# A nanobody against Kribbella barstar, swap by swap

The starting design was a 113-residue nanobody (VHH), modelled with all three CDR loops against barstar (barnase inhibitor) from Kribbella. Every structure and every effect on binding below came from computational prediction, and none was measured.

Target sequence, possibly one domain of the protein: MSFLNLPPDWSESPLSDTTLAADVVDLCVSAGDRRLGLFKAIFCDQEDRFRGGVDISLRDRHGQLHLTDCRTVLEPLVAALSDHPDLGVLLALGRPGPESWPAVDNQWAELSADICNEAGVRLLAFYVASADHIRRVEAPVNV

Starting nanobody: QVQLQESGGGLVQPGGSLRLSCAASGTIRLNVDMGWYRQAPGKERELVASITPFGRIKYAESVEGRFTISRDNVKNTLYLQMNSLKPEDTAMYYCRDELLGSWGQGTQVTVSS

Folding the sequences together gives this model.
């Protein structure tokens, strides 16, 4: 695992900075997490500064990432955020497999955006962390 | 809603030690501000120790030097090591997710000769 040297005060900078966000995801989602599967929620304040995170292991899925797993994991988190309207979330899917896997990545990003929007939760971005790559997934434009 | 579960409480003599543990249910790993609180009979719940995601720690004056809060991110567990226990440490001890406000059910610590 490559260790990027984030500045010591990186948590004071906004995660809306896409370079910072990718580096934070790279730091927070280990090689083991990517190999075994992890869904990461990074909480941020109204200035998009880091406030903590929740990791939910997907190792029991043995690399089978069903869309129902996304809903099962994310709905309790957004429900917990309903009492905290000042918080937003940056999401990261740590997974095995290729750097780009549109059948999984795009579906998880789209469903995540839908769930967050329905709950009134501010979603900053959706990332995928694979073995050697951090990729931001663009949410589909609503039509 | 994240469920927190404390363990490690019990009956111990003055001067003894206990180690409390707190884990989230299931496959969840929390990296938020976390705290240990205690509530003695007839008293308000009070903060004992806290730890941030970056490892910054604070203690109540009454326990500083005797209690140690720590977090094991691999085991996904929050700890409170309690040494040199005194009768006034007798209380129900709770862990709390300070960001989302979730509480555990508590574990009883009783310090009695």
């Amino acid at each position: 695992m490559s260790f990027l040297n984030l500045p010591p005060d990186w948590s004071e900078s906004p995660l809306s900075d896409t370079t910072l966000a990718a580096d934070v995801v790279d730091l927070c989602v280990s090689a083991g997490d990517r190999r075994l599967g992890l869904f990461k929620a990074i909480f941020c304040d109204q200035e998009d500064r880091f406030r903590g995170g929740v990791d939910i292991s997907l190792r029991d899925r043995h690399g089978q990432l069903h869309l129902t797993d996304c809903r099962t994991v994310l709905e309790p988190l957004v429900a917990a955020l309903s009492d905290h309207p000042d918080l937003g979330v940056l999401l990261a899917l740590g997974r095995p497999g290729p750097e780009s896997w549109p059948a999984v990545d795009n579906q998880w990003a789209e469903l995540s955006a839908d769930i967050c929007n329905e709950a009134g939760v501010r979603l900053l971005a959706f990332y995928v962390a694979s073995a050697d790559h951090i990729r931001r997934v663009e949410a589909p434009v609503n039509v | 809603q994240v469920q927190l579960q404390e363990s490690g409480g019990g009956l111990v003599q003055p001067g003894g030690s206990l180690r409390l543990s707190c884990a989230a249910s299931g496959t969840i790993r929390l990296n938020v501000d976390m705290g240990w609180y205690r509530q003695a009979p007839g008293k308000e719940r009070e903060l004992v120790a806290s730890i941030t995601p970056f490892g910054r720690i604070k203690y109540a004056e009454s326990v500083e030097g005797r209690f140690t809060i720590s977090r094991d991110n691999v085991k996904n567990t929050l700890y409170l090591q309690m040494n040199s226990l005194k009768p006034e440490d007798t209380a129900m001890y709770y862990c709390r997710d300070e960001l989302l406000g979730s509480w555990g059910q508590g574990t009883q610590v009783t310090v009695s000769s």

With each chain numbered sequentially, rather than by an antibody scheme, the binder's CDR1 lay along a target strand. Its T27, R29 and N31 made backbone-to-backbone hydrogen bonds with target S57, D55 and G53, respectively. R29 also formed salt bridges with target D33 and D55, and binder V32 rested against target F43 and G52.

In CDR2, P53 and F54 both touched target F50, and F54 also reached target W10 and S11. In CDR3, L99 sat against target F43, R51 and L87, while L100 leaned on target H84 and hydrogen-bonded to it through the backbone.

Each step made one or more swaps in the best binder so far, called the reference, and was judged against it.

## CDR3 and the target strand

The first step was R29S/L99R. Modeling suggested that, upon these swaps, the binder lost much of its affinity for the target. The variant could not be placed reliably, so only the old contacts offered clues. Serine could not reproduce the salt bridges of CDR1's R29, and arginine at binder position 99 would have brought positive charge toward target R51 and the hydrophobic F43 and L87. Either swap might have done the damage, and neither was kept.

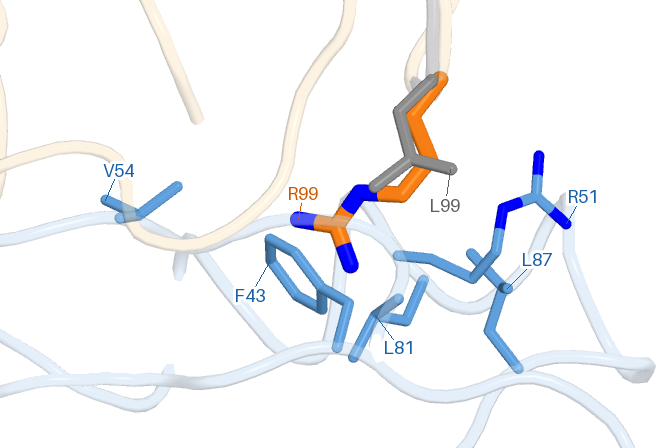
L99R, with the variant laid onto the earlier pose, showing the old side chain in gray, the new one in orange and target F43, R51, V54, L81 and L87 in blue. Each close-up shows one of several predicted models, with close polar atoms joined by dashes; a bond that most other predictions lack is treated as absent in the text.

Next, R29K/L100F was examined. Predicted binding was diminished by it, and no dependable pose emerged. Lysine preserved the charge at binder position 29 but lacked arginine's flat, branched tip, which suits aspartates. Phenylalanine added bulk beside target H84. This step could not separate the two effects, and the reference stayed.

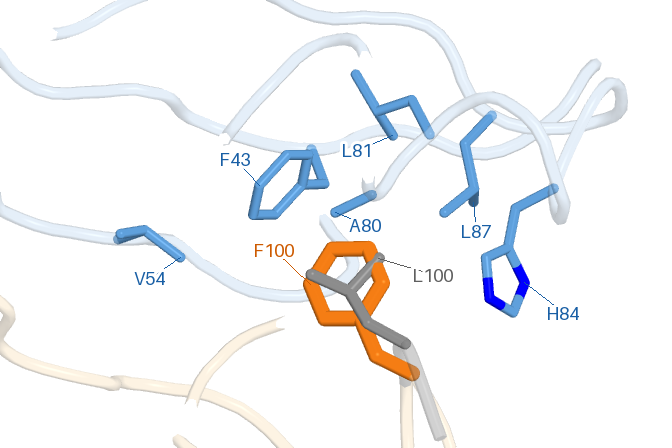
Binder L100F near target F43, V54, A80, L81, H84 and L87.

Our model estimated that N31T, in CDR1, left binding about the same. Threonine kept the backbone hydrogen bond to target G53 and also settled against that glycine. A main-chain bond can survive a change of side chain, which probably explained the tolerance. The swap was not carried forward.

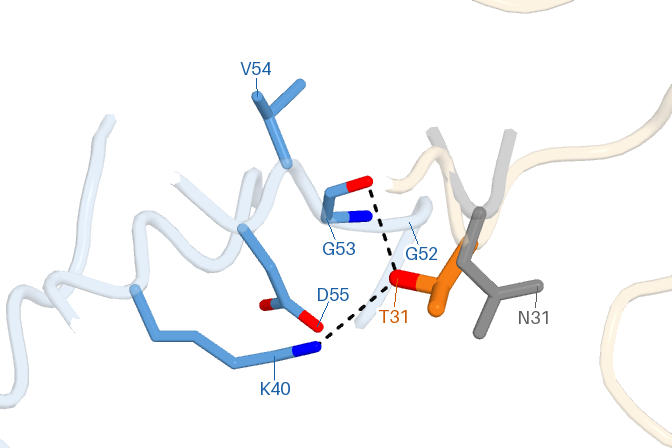
Binder N31T beside target K40, G52, G53, V54 and D55.

Upon L100F alone, modeling suggested, the binder lost affinity. The ring touched target F43, L81 and H84, but the backbone hydrogen bond to H84 disappeared. Elsewhere, binder F54 traded its contact with target S11 for one with L27. The larger side chain may have nudged CDR3 out of its hydrogen-bonding position, a cost that wider contact did not repay. Leucine stayed.

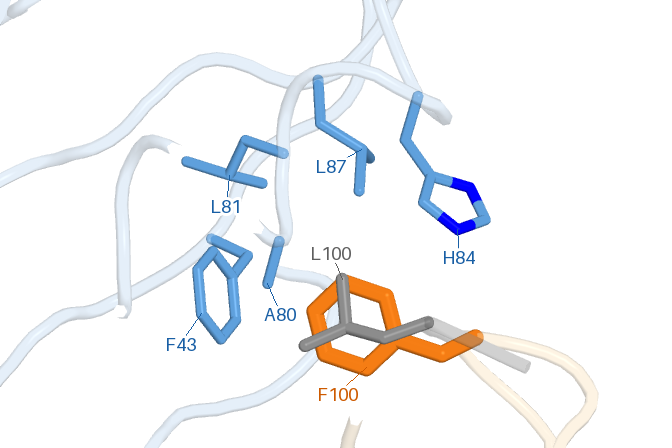
Binder L100F with target F43, A80, L81, H84 and L87.

## CDR1 and CDR2

The following step examined T27V/F54R. Computed binding was essentially unaffected by it. In CDR1, valine held the same backbone bond to target S57 as threonine had. In CDR2, arginine still lay against target W10, gave up S11 and F50, and hydrogen-bonded to the backbone of target P8. Neither original side chain seemed indispensable, but the reference was left as it was.

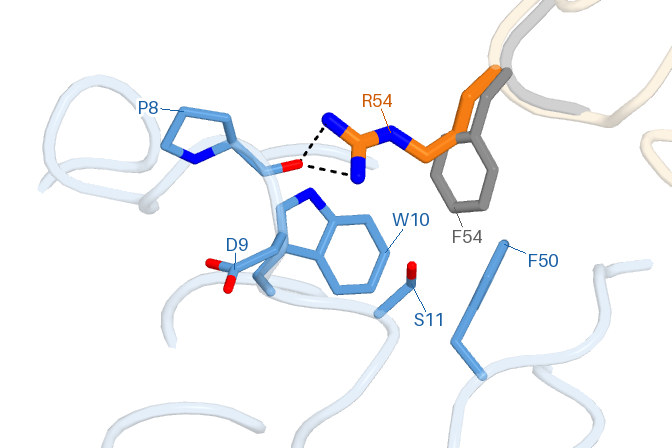
Binder F54R near target P8, D9, W10, S11 and F50.

Our model estimated that N31H boosted binding. Histidine retained the backbone bond to target G53, lay against that residue and added a hydrogen bond to target D55. Threonine had made the same G53 contacts without benefit, so reaching the aspartate was the likelier source of the gain. This variant became the reference.

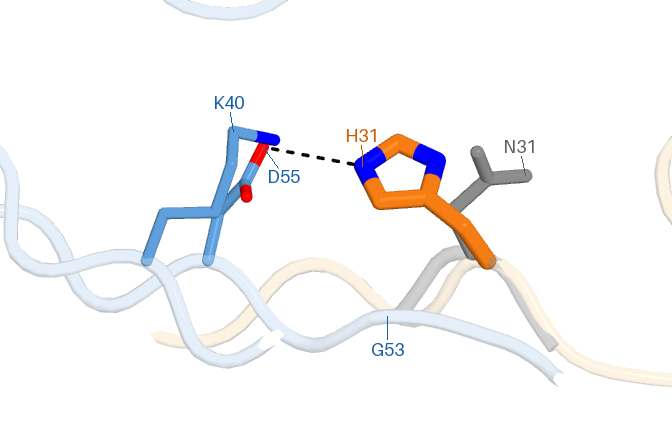
Binder N31H beside target K40, G53 and D55.

## The target surface around F43, V54 and H84

Modeling suggested that, upon L99P in CDR3, affinity fell sharply. Leucine had covered target F43, R51 and L87, whereas the proline variant had no trustworthy placement. Proline is shorter and restricts the backbone, so it may have both uncovered this largely hydrophobic patch and bent the loop. The swap was dropped.

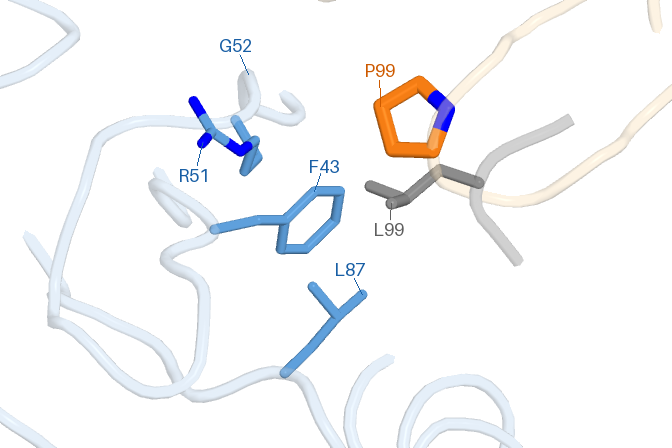
Binder L99P with target F43, R51, G52 and L87.

The neighbouring swap L100H was then examined. Predicted binding was greatly diminished by it. In the reference, L100 touched target F43 and made its backbone bond to H84; with histidine, the pose was uncertain. A polar ring plausibly suited F43 poorly. Since the nonpolar ring of phenylalanine had also fared worse, shape probably mattered too, and leucine was retained.

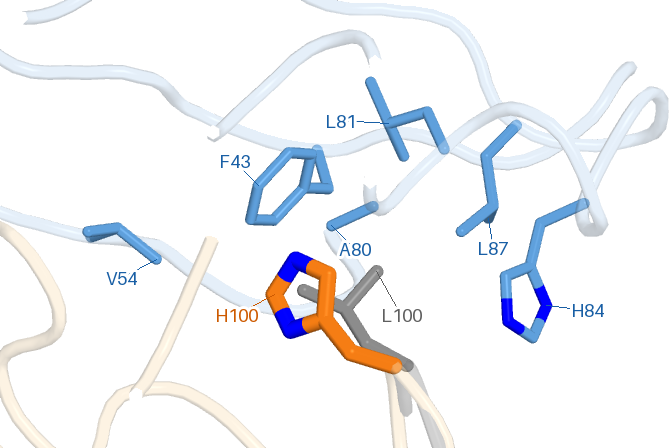
Binder L100H, with the variant laid onto the earlier pose, among target F43, V54, A80, L81, H84 and L87.

Our model estimated that L30I/L99D weakened binding severely, and the pair was discarded. CDR1's L30 had rested on target V54, and L99 on the F43 patch, but the new contacts could not be established. Burying aspartate's charge against hydrophobic residues was likely costly, even with target R51 nearby. Isoleucine's different branching could also have contributed.

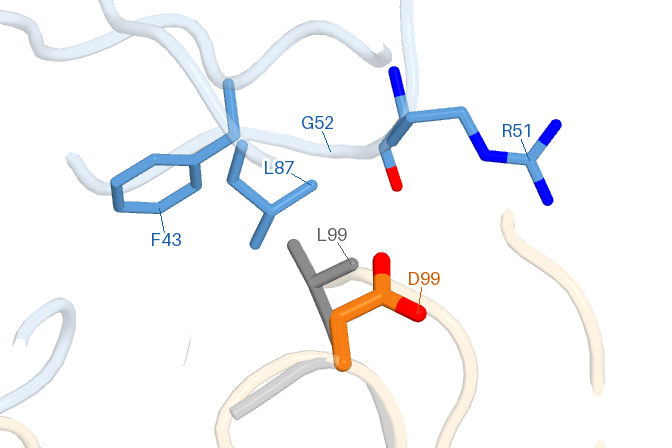
Binder L99D, with the variant laid onto the earlier pose, near target F43, R51, G52 and L87.

Upon V32A in CDR1, modeling suggested, the binder lost a great deal of affinity. Valine had sat against target G52, and the alanine variant yielded no reliable complex. Because glycine has no side chain, its partner must supply the bulk, and alanine was perhaps too small to fill the space. Valine stayed.

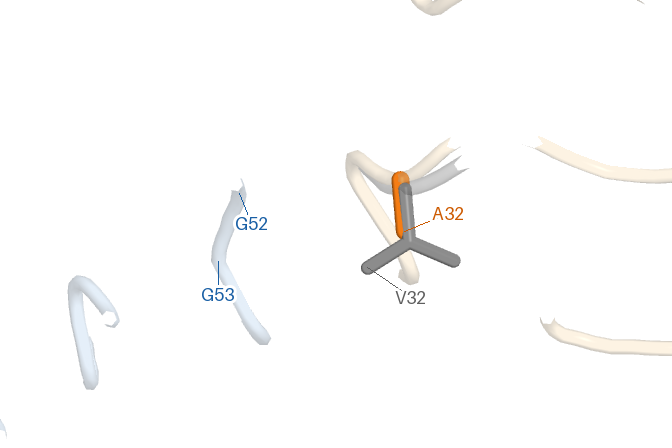
Binder V32A opposite target G52 and G53.

Another step examined H31T/G101F. Modelled binding was strongly reduced by it, leaving the pose unresolved. The pair removed the histidine that bonded to target D55, along with a CDR3 glycine that had no consistent target contact. Threonine had earlier matched asparagine at position 31, so losing histidine seemed insufficient to explain so large a fall. Phenylalanine may have disturbed CDR3, although it was not tried alone. Neither swap was kept.

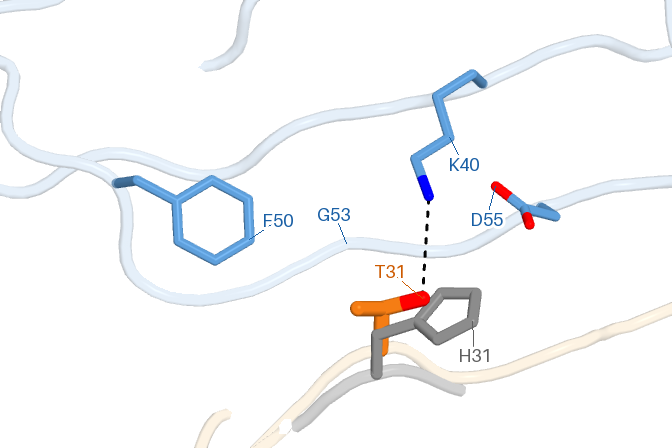
Binder H31T with target K40, F50, G53 and D55.

Our model estimated that L30P/G101R diminished binding heavily. No new contacts could be read with confidence. Proline replaced the leucine on target V54 and, lacking a backbone NH, may have disrupted the extended run of CDR1. Arginine put bulk and charge where the binder's glycine had allowed flexibility. Their shares of the loss remained unknown, and the N31H design was still the reference.

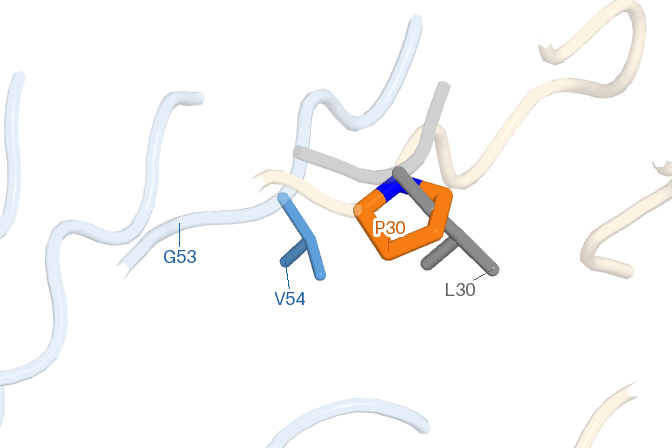
Binder L30P beside target G53 and V54.

## CDR2 and target F50

Modeling suggested that, upon P53L/F54D, the binder gained affinity for the target. In the reference, P53 no longer made a steady contact, while F54 touched target S11 and F50. After the swaps, L53 lay against F50 and D54 had no regular partner. The hydrophobic contact had thus moved along the loop by one residue, where leucine perhaps fitted better while aspartate could face water. Neither swap was isolated, and both joined N31H in the new reference.

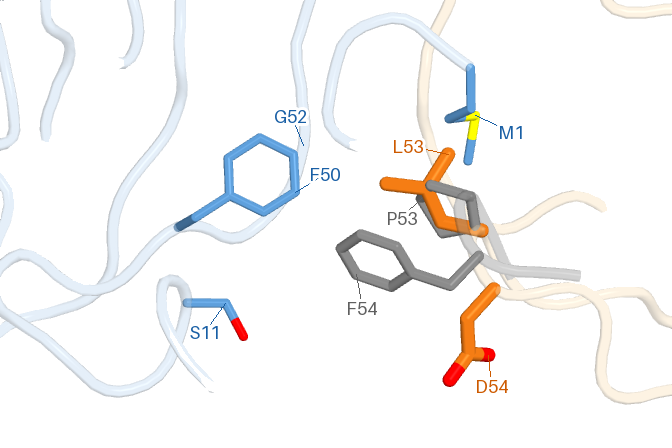
Binder P53L/F54D near target M1, S11, F50 and G52.

## The target strand and the H84 loop

Next came an examination of R29K/H31I. Predicted binding was much diminished by it, and the binder shifted on the target. The backbone bonds from these positions to target D55 and G53 were lost, as was histidine's bond to D55. K29 only grazed target V54 through S57, I31 merely brushed V54, and binder L30 lost its contact with V54. Isoleucine's side chain could not hydrogen-bond, but neither swap could be singled out for loosening the strand pairing. Both were rejected.

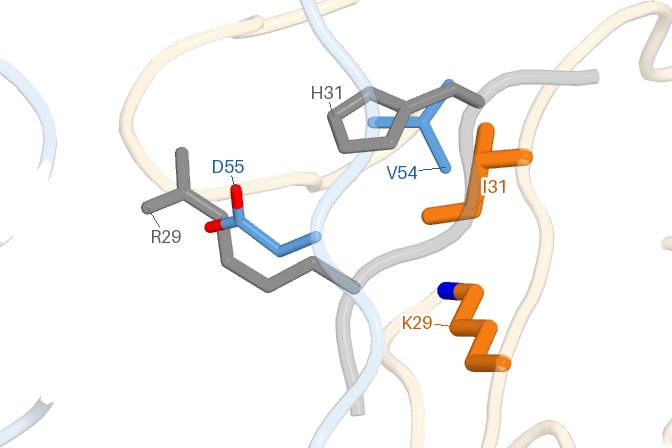
Binder R29K/H31I, with the old binder laid onto the new pose, beside target V54 and D55.

Our model estimated that G101S did not appreciably change binding. Like glycine, serine at this CDR3 position only skimmed target H84. A small side chain apparently fitted at the rim of the interface without adding anything, and the reference kept its glycine.

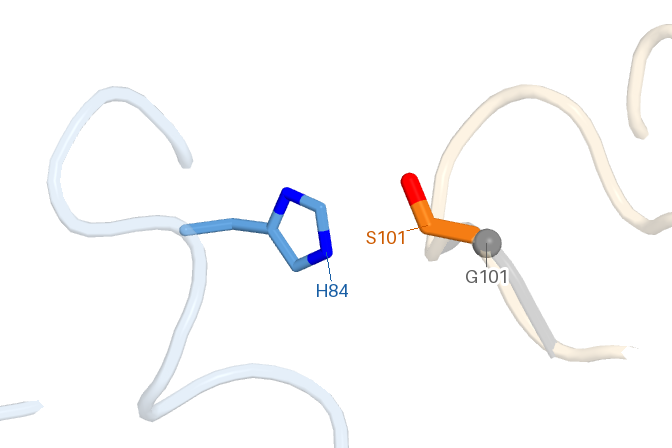
Binder G101S next to target H84.

## The whole interface

The best design overall carried N31H/P53L/F54D. It was predicted to bind far better than the starting nanobody, with moderate confidence in its interface. Alongside its loop contacts, its framework residue Q1 made a backbone hydrogen bond with target P76.

Final nanobody: QVQLQESGGGLVQPGGSLRLSCAASGTIRLHVDMGWYRQAPGKERELVASITLDGRIKYAESVEGRFTISRDNVKNTLYLQMNSLKPEDTAMYYCRDELLGSWGQGTQVTVSS

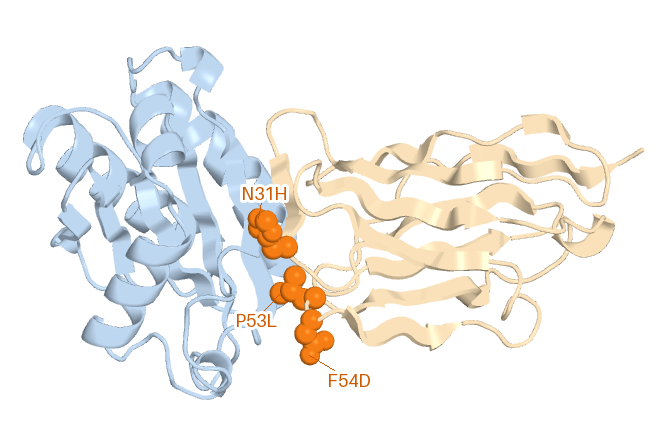
The whole final complex, with the target in pale blue, the binder in pale orange and the side chains that differ from the start as orange spheres.

The predictions favored a binder whose CDR1 paired with the target strand through the backbones of positions 27, 29 and 31. Along that stretch, they favored histidine at 31 to reach target D55, with leucine retained at 30 against target V54. Valine was preferred to alanine at 32, although its contact was not evident in the final complex. Arginine remained the safer choice at 29, but its early salt bridges did not persist and it was never swapped alone.

On either side, the predictions favored leucines on hydrophobic target surfaces: binder L53, accompanied by D54, on target F50; L99 on target F43, R51 and L87; and L100 on target F43, with its backbone bond to H84 intact. Binder positions 27 and 54 appeared more permissive, and 101 accepted glycine or serine. The predictions argued against rings at 100 and proline at 99 and, on the weaker evidence of paired swaps, against charge at 99, proline at 30, isoleucine at 31 and bulk at 101.